The target is a VRR-NUC domain protein.

Target sequence: MKESYIVKAILKHLKRVPGCFCWKEHGGMYGTAGIPDIIACIGGRFFAFEVKTERGRATKLQEATLRKILAAGGMASVVRSVADVQAVIEDALHRDKDCKGTIHKKEEIPDELDERI

Starting antibody Fv, numbered sequentially along each chain: VH: EVQLVESGPALVKPTQTLTLTCSFSGFSLSDSKVGISWIRQPPGKALEWLALIPSENGKDYITYSSSLKTRLTISKDTSKSQVVLTMTNMDPVDTATYYCARVLDDTDNLIDWVDLWGRGTLVTVSS VL: QPVLTQPPSASGTPGQRVTISCSGSSSLIEDGSISWYQQVPGTAPKLLIYGDSSRASGVPDRFSGSKSATSASLAISGLQSEDEADYYCAAFMVEPSVFLVFGGGTKLTVL

The two are predicted to dock like this:
């Protein structure tokens, strides 16, 4: 199955995952280098998936970007199937139960800080 | 100008293997957003998809109709701008016009479609 | 086997709006990519609509496509005598495997 079709299958799956917001990153000559193919927010966690075919390999730049995401506390992996994505999500759920994201707003600043404005 | 032309025998006997060649011009299968599909149409009946071969090399990239998978083989020669379909064990019900067609893959919007069809070639399977 | 179902025939008079339906499972319609083809008898099919609602180059804006979860529609407004043809919907999808499926076709008669 060609890489673009694997990307389609993963995005179709992710759109059915509860609490998931996801999109495909558009790579190109002028885009940010090494950006993973799929970005998702699932239950308040950042996920990045580099999609490869069975015989495909991540470039050094792609691997470096995945390592930076992991170091920042996100979930990042090379994936070759929907099953690989499911495994990454399951691993994340076992490590950090009930994580819920919050949209950070100005109103979350303590009142004494707002008074200075 | 983009063109696709089907060639092969007009008449085959039952049990024989059909070999069809798609010769195309105006584009290359080295473009990762392009593939070739075979589609058939029995006289007075609906279109039926047979196979898809994309620009990527290797058997894992090829797809076949599930009902016909065991009878079909598709291959390409990118340098000759040709795609070849073989279909084994031909039967009178396989009498149809056979089309080769270009499939486009918009990887940004994740959509695929047949954008251009060859003229078709009628293959009759005798009794 | 995945199936797309179309009415076998449709008709209208010049200037009218005609809608041709295409129904199937949500895995074919909602999750897939819908395209529409026009076939004048004795000729190869021609692309009208791809990606559910995008018109192919050179196709008049009186042709339009839309879809819901289990149905897709081709609408032809301002019907003209040259619109008399067979019309096929098709779905392209990648799960559980890559496939392209065609509807049974609709014969449009312009009265």
């Amino acid at each position: 199955m060609k890489e673009s079709y694997i990307v389609k299958a993963i995005l179709k799956h992710l759109k059915r995952v509860p609490g998931c917001f996801c999109w495909k990153e558009h790579g190109g000559m002028y885009g940010t280098a090494g950006i993973p193919d799929i970005i998702a927010c699932i239950g308040g966690r950042f996920f990045a998936f580099e999609v490869k075919t069975e015989r495909g390999r991540a470039t050094k730049l792609q691997e470096a970007t995945l390592r930076k995401i992991l170091a920042a506390g996100g979930m990042a992996s090379v994936v070759r199937s929907v099953a690989d994505v499911q495994a990454v999500i399951e691993d994340a759920l076992h490590r950090d139960k009930d994580c819920k994201g919050t949209i950070h707003k100005k109103e979350e600043i303590p009142d004494e800080l707002d008074e200075r404005i | 100008e983009v063109q696709l032309v089907e060639s092969g025998p007009a008449l085959v006997k039952p049990t024989q293997t059909l070999t069809l060649t798609c010769s195309f011009s105006g584009f290359s299968l080295s473009d990762s957003k392009v593939g070739i599909s075979w589609i058939r149409q029995p006289p007075g009946k609906a279109l039926e998809w047979l196979a898809l071969i994309p620009s990527e090399n290797g058997k894992d990239y090829i797809t076949y109709s599930s009902s016909l998978k065991t009878r079909l083989t598709i291959s390409k020669d990118t340098s000759k701008s040709q795609v070849v379909l073989t279909m084994t064990n031909m039967d009178p019900v396989d009498t149809a016009t056979y089309y080769c067609a270009r499939v486009l893959d918009d990887t940004d919007n994740l959509i695929d479609w047949v954008d251009l069809w060859g003229r078709g070639t009628l293959v009759t399977v005798s009794s | 086997q995945p199936v797309l179902t179309q009415p076998p025939s449709a008709s209208g008079t010049p200037g009218q709006r005609v809608t041709i339906s295409c129904s199937g499972s949500s895995s074919l319609i909602e999750d897939g990519s819908i395209s529409w083809y026009q076939q004048v008898p004795g000729t190869a099919p021609k692309l009208l609509i791809y990606g559910d609602s995008s018109r192919a180059s050179g196709v008049p804006d009186r042709f339009s496509g839309s879809k819901s979860a289990t149905s897709a529609s081709l609408a032809i407004s301002g019907l003209q005598s040259e619109d008399e043809a067979d019309y096929y919907c098709a779905a392209f999808m990648v799960e559980p495997s890559v496939f392209l499926v065609f509807g049974g076709g609709t014969k449009l008669t312009v009265l």

Every structure and binding outcome here is a computer prediction, not a measurement.

What affinity change is expected for the VH D112N/VL F92L mutant?

Prediction: A decrease. In the starting design, VH Asp112 forms a salt bridge with target Lys8 and a hydrogen bond with target Tyr5, which VL Phe92 also touches. The mutant has no reliable pose, but the lost charge or the lost ring could be responsible.

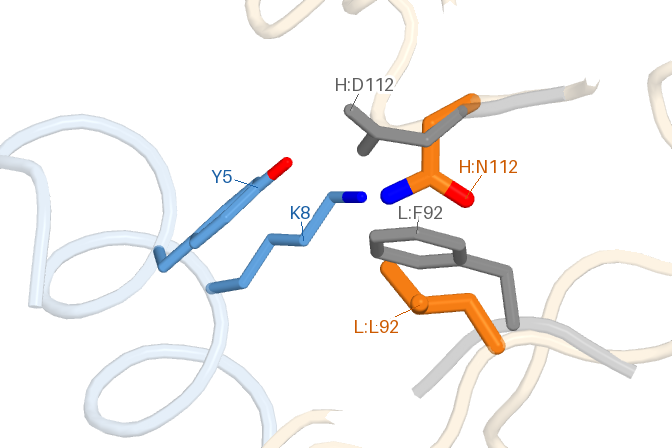
VH D112N/VL F92L overlaid on the earlier pose near Tyr5 and Lys8, with old side chains gray, new ones orange and target residues blue. Dashes in these pictures mark polar contacts in a single prediction; the text follows the consensus of the predictions, so the two can differ.

Does the VH Y61H mutant bind less well than the starting design?

Prediction: Yes, less well. VH Tyr61 rests against target Lys2 and Thr53. Histidine's smaller, more polar ring may cover them poorly, though its placement is uncertain.

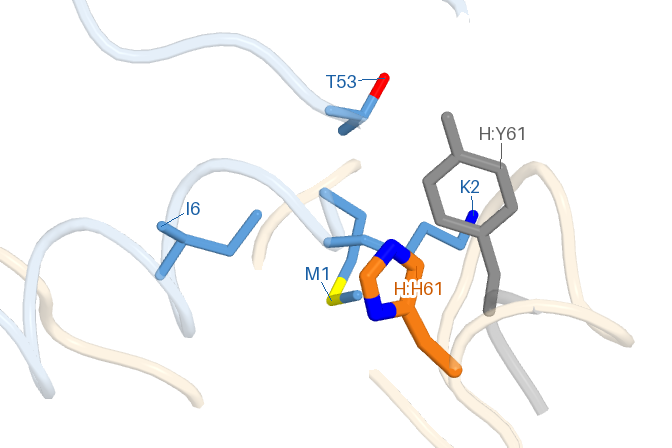
VH Y61H near target Met1, Lys2 and Thr53.

What would you expect VL E95Y to do to binding strength?

Prediction: Probably strengthen it. VL Glu95 touches only target Ala9, whereas tyrosine also reaches Met1 and Val82 and hydrogen-bonds to the Val82 backbone. This nonpolar patch plausibly suits a ring better than a charge.

Elsewhere, VH Thr107 and Leu110 gain contacts with target Lys24 and Lys12 respectively, while VL Phe92 and Val94 lose some packing. This mutant becomes the best design so far.

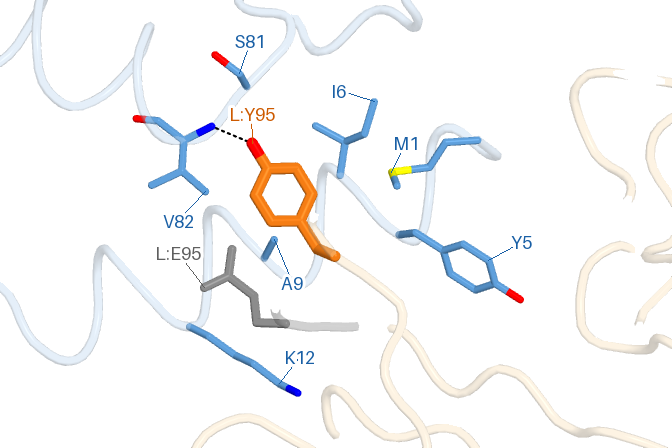
VL E95Y near target Met1, Ala9 and Val82.

How does VH Y61D/D105H with VL S97N affect complex formation?

Prediction: It is strongly disfavoured, with no dependable pose. VH Asp105 bridges target Lys2 and Lys8, which a mostly neutral histidine is unlikely to do. The mutant also gives up VH Tyr61's ring against target Met1 and Lys2, while VL Ser97 only grazes that methionine.

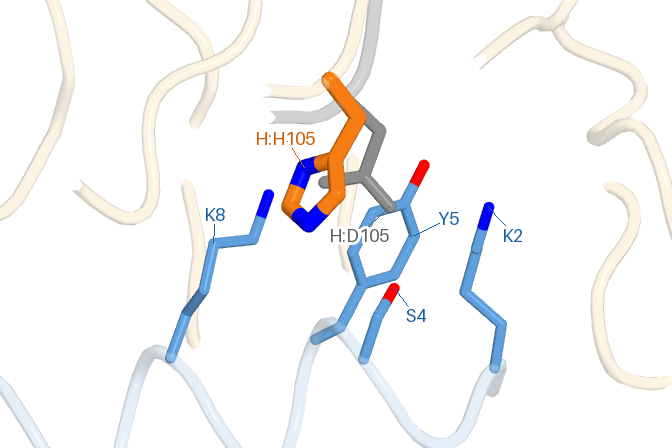
VH D105H overlaid on the earlier pose near target Lys2, Ser4, Tyr5 and Lys8.

Is the VH D60A/D112E plus VL D31Y mutant a stronger or weaker binder than the best design so far?

Prediction: Much weaker. VH Asp60, VH Asp112 and VL Asp31 pair with target Arg55, Lys8 and Arg16 respectively. Alanine and tyrosine remove the charge, while glutamate keeps it on a longer arm. Without a settled pose, their effects cannot be separated.

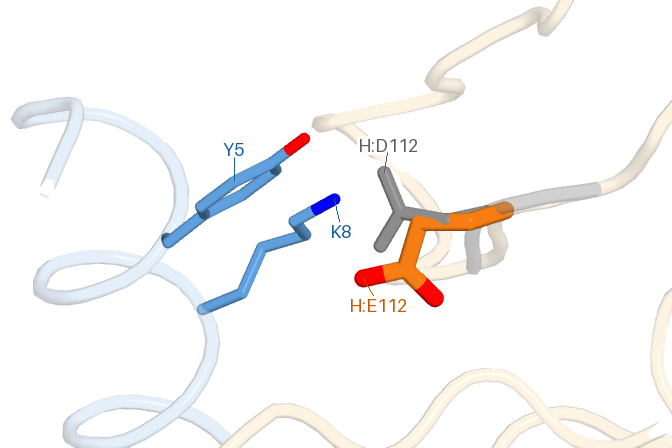
VH D112E overlaid on the earlier pose near target Tyr5 and Lys8.

Does the VH D106Y mutant bind more tightly than the best design so far?

Prediction: No, far less tightly. VH Asp106 only brushes target Lys8, and the mutant cannot be placed reliably, so contacts do not explain the drop. The aspartate may support the shape of CDR-H3 or its attraction to nearby target lysines.

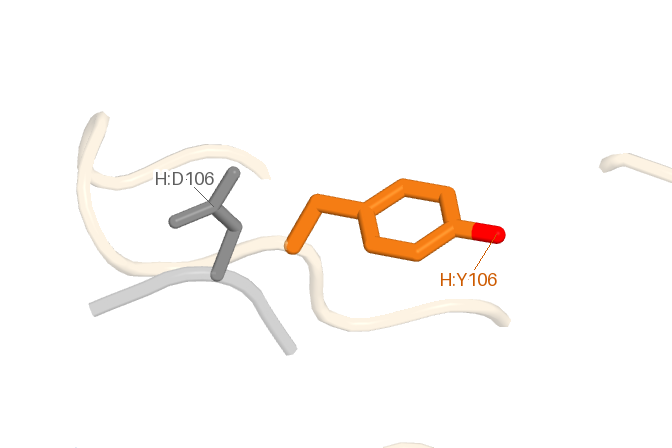
VH D106Y, with no target residue close enough to draw.

What is the expected affinity change for VH Y61E/D105G/D112Y?

Prediction: A large decrease. VH Asp105 and Asp112 both pair with target Lys8, and this mutant removes both charges along with the ring on target Met1 and Lys2. No clear pose emerges, and any of these losses could contribute.

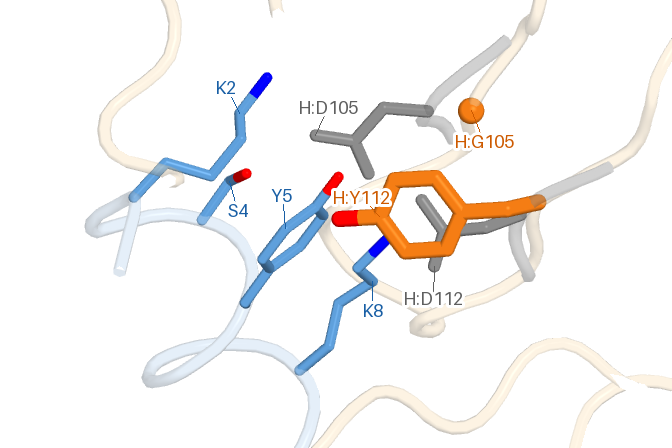
VH D105G/D112Y overlaid on the earlier pose near target Lys2, Ser4, Tyr5 and Lys8.

Does VH S32A/VL Y95Q bind less well than the best design so far?

Prediction: Yes, far less well, and its pose is uncertain. VH Ser32's hydrogen bond to target Lys2 involves the backbone and might survive the edit. Losing VL Tyr95's broad contact with target Met1, Ala9 and Val82 seems the likelier cause, though neither edit is tested alone.

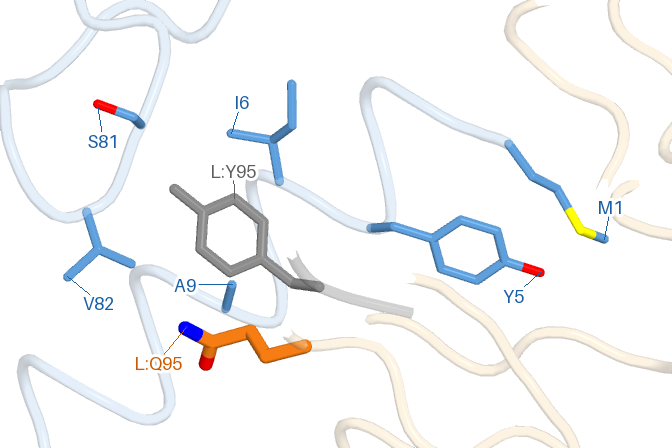
VL Y95Q near target Met1, Ala9 and Val82.

What might VH D112N/VL D31L do to the strength of binding?

Prediction: Probably weaken it greatly. These aspartates form salt bridges with target Lys8 and Arg16 respectively. The model finds no convincing pose, but both replacements are neutral and similar in size to aspartate, which suggests that charge matters.

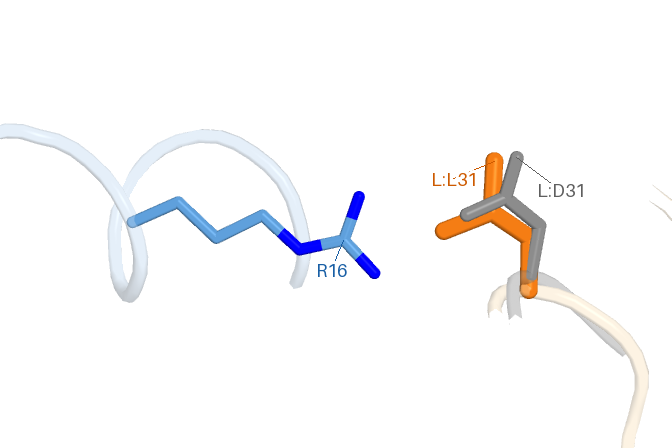
VL D31L overlaid on the earlier pose near target Arg16.

How does complex formation fare with VH D112G?

Prediction: It is strongly disfavoured, leaving no trustworthy pose. Glycine removes the salt bridge to target Lys8 and may loosen the loop. This single edit shows that VH Asp112 matters in the model, and since the mutants carrying glutamate, asparagine or tyrosine here also fall behind, both charge and length may count.

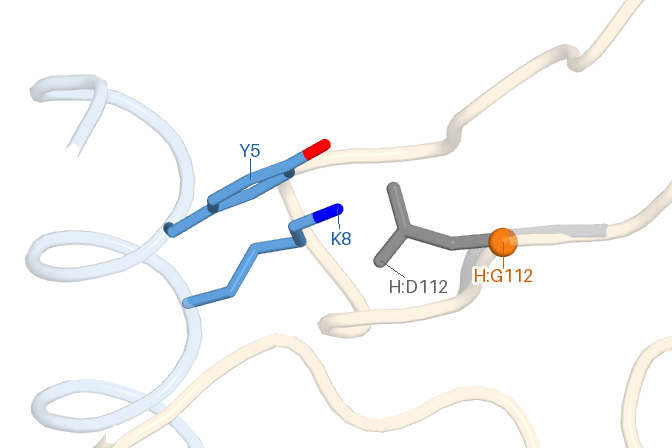
VH D112G overlaid on the earlier pose near target Tyr5 and Lys8.

Is VH D105I/D108L with VL D31Q stronger or weaker than the best design so far?

Prediction: Much weaker. VH Asp105 pairs with target Lys2 and Lys8, VH Asp108 hydrogen-bonds to target His26, and VL Asp31 pairs with target Arg16. The new contacts are unresolved, but neutral replacements plausibly suit this basic surface poorly.

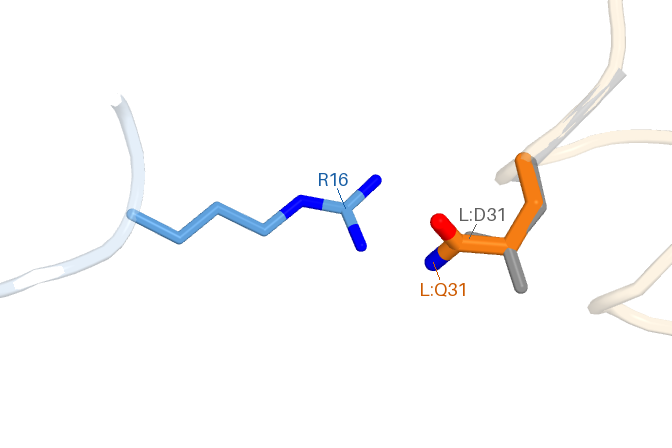
VL D31Q overlaid on the earlier pose near target Arg16.

Does VH V103T/VL E30L bind more tightly than the best design so far?

Prediction: Yes, more tightly. VL Glu30 hardly reaches target Arg16, whereas leucine lies against it, perhaps using the arginine's hydrocarbon stem. VH position 103 makes no lasting target contact before or after, but could act indirectly, and nearby VH Thr107 now touches target Ser4. Both edits are carried forward.

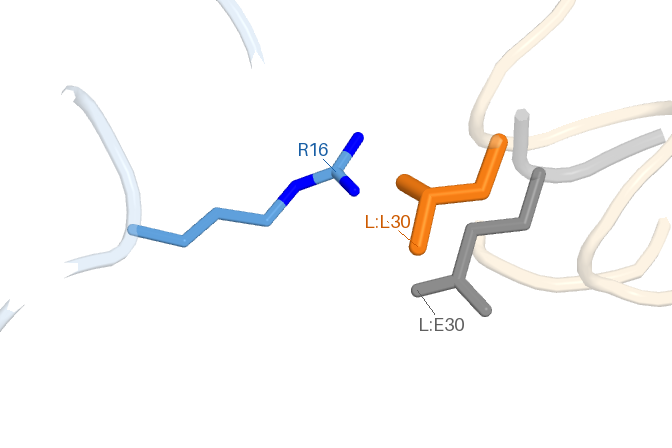
VL E30L near target Arg16.

What affinity change is expected for VH D105H/I111D with VL Y95N?

Prediction: A large decrease. The mutant gives up VH Asp105's salt bridges to target Lys2 and Lys8, plus VL Tyr95's hold around target Val82. VH Ile111 makes a backbone hydrogen bond with target Lys8, and with no firm pose, the effect of aspartate there is unknown.

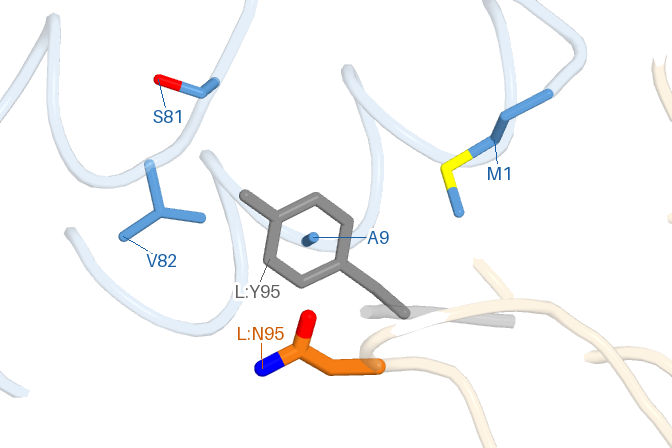
VL Y95N overlaid on the earlier pose near target Met1, Ala9 and Val82.

Does VH S32D/T107V/I111N bind less well than the best design so far?

Prediction: No, it binds better. VH Val107 keeps threonine's contacts with target Lys8 and Lys24 but trades Ser4 for Val7, a natural nonpolar partner. VH Asp32 and Asn111 retain the backbone hydrogen bonds to target Lys2 and Lys8 respectively.

The gain comes despite VH Glu56 losing its salt bridge to target Lys2, and VH Asp60 its bonds to target Met1 and Arg55. No single edit can be credited, and all three are kept.

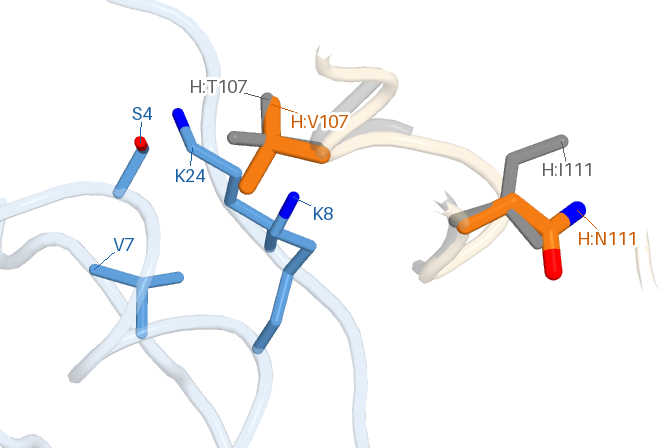
VH T107V/I111N near target Ser4, Val7, Lys8 and Lys24.

What would you expect VH E56R/VL Y95N to do to binding?

Prediction: Probably weaken it greatly. VH Glu56 lies against target Lys2, which could repel arginine, and asparagine lacks VL Tyr95's reach across target Ala9 and Val82. The pose is unreliable, and either edit could be the cause.

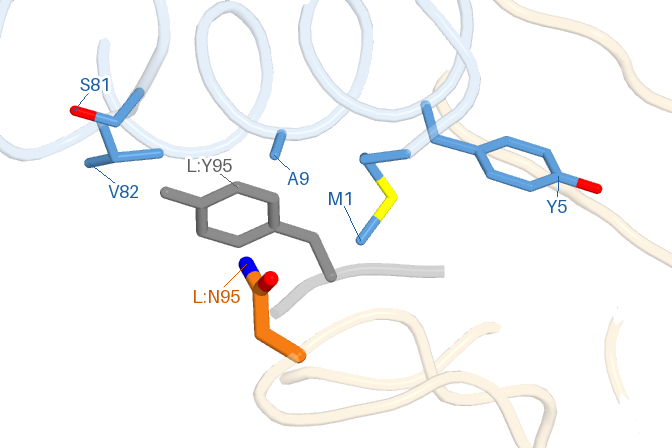
VL Y95N overlaid on the earlier pose near target Ala9, Ser81 and Val82.

The best design overall combines VH S32D/V103T/T107V/I111N with VL E30L/E95Y. It is predicted to bind far better than the start, with moderate confidence in its interface.

Final sequence: VH: EVQLVESGPALVKPTQTLTLTCSFSGFSLSDDKVGISWIRQPPGKALEWLALIPSENGKDYITYSSSLKTRLTISKDTSKSQVVLTMTNMDPVDTATYYCARTLDDVDNLNDWVDLWGRGTLVTVSS VL: QPVLTQPPSASGTPGQRVTISCSGSSSLILDGSISWYQQVPGTAPKLLIYGDSSRASGVPDRFSGSKSATSASLAISGLQSEDEADYYCAAFMVYPSVFLVFGGGTKLTVL

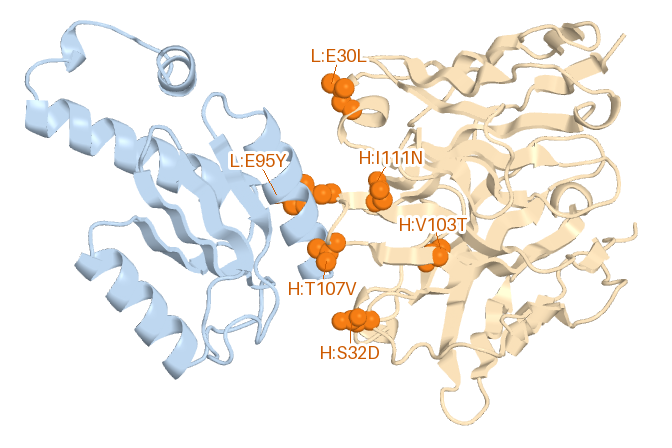
The final complex, with the target pale blue, the binder pale orange and changed side chains as orange spheres.

For this target, the predictions favor aspartates facing its basic residues: VH Asp105 and Asp112 at Lys8, with the former also reaching Lys2, VH Asp108 at His26, and VL Asp31 at Arg16. Of these, only Asp112 is tested alone.

Around those charges, they favor rings and nonpolar side chains. VL Tyr95 covers target Ala9 and Val82, and VH Tyr61 covers target Met1 and Lys2. VH Val107 and Leu110 lie along the target helix bearing Lys8, and VL Val94 and Val98 meet its Tyr5.

The predictions argue against neutralizing those aspartates, shrinking either binder tyrosine, or putting tyrosine at VH Asp106, even though that position makes so little contact.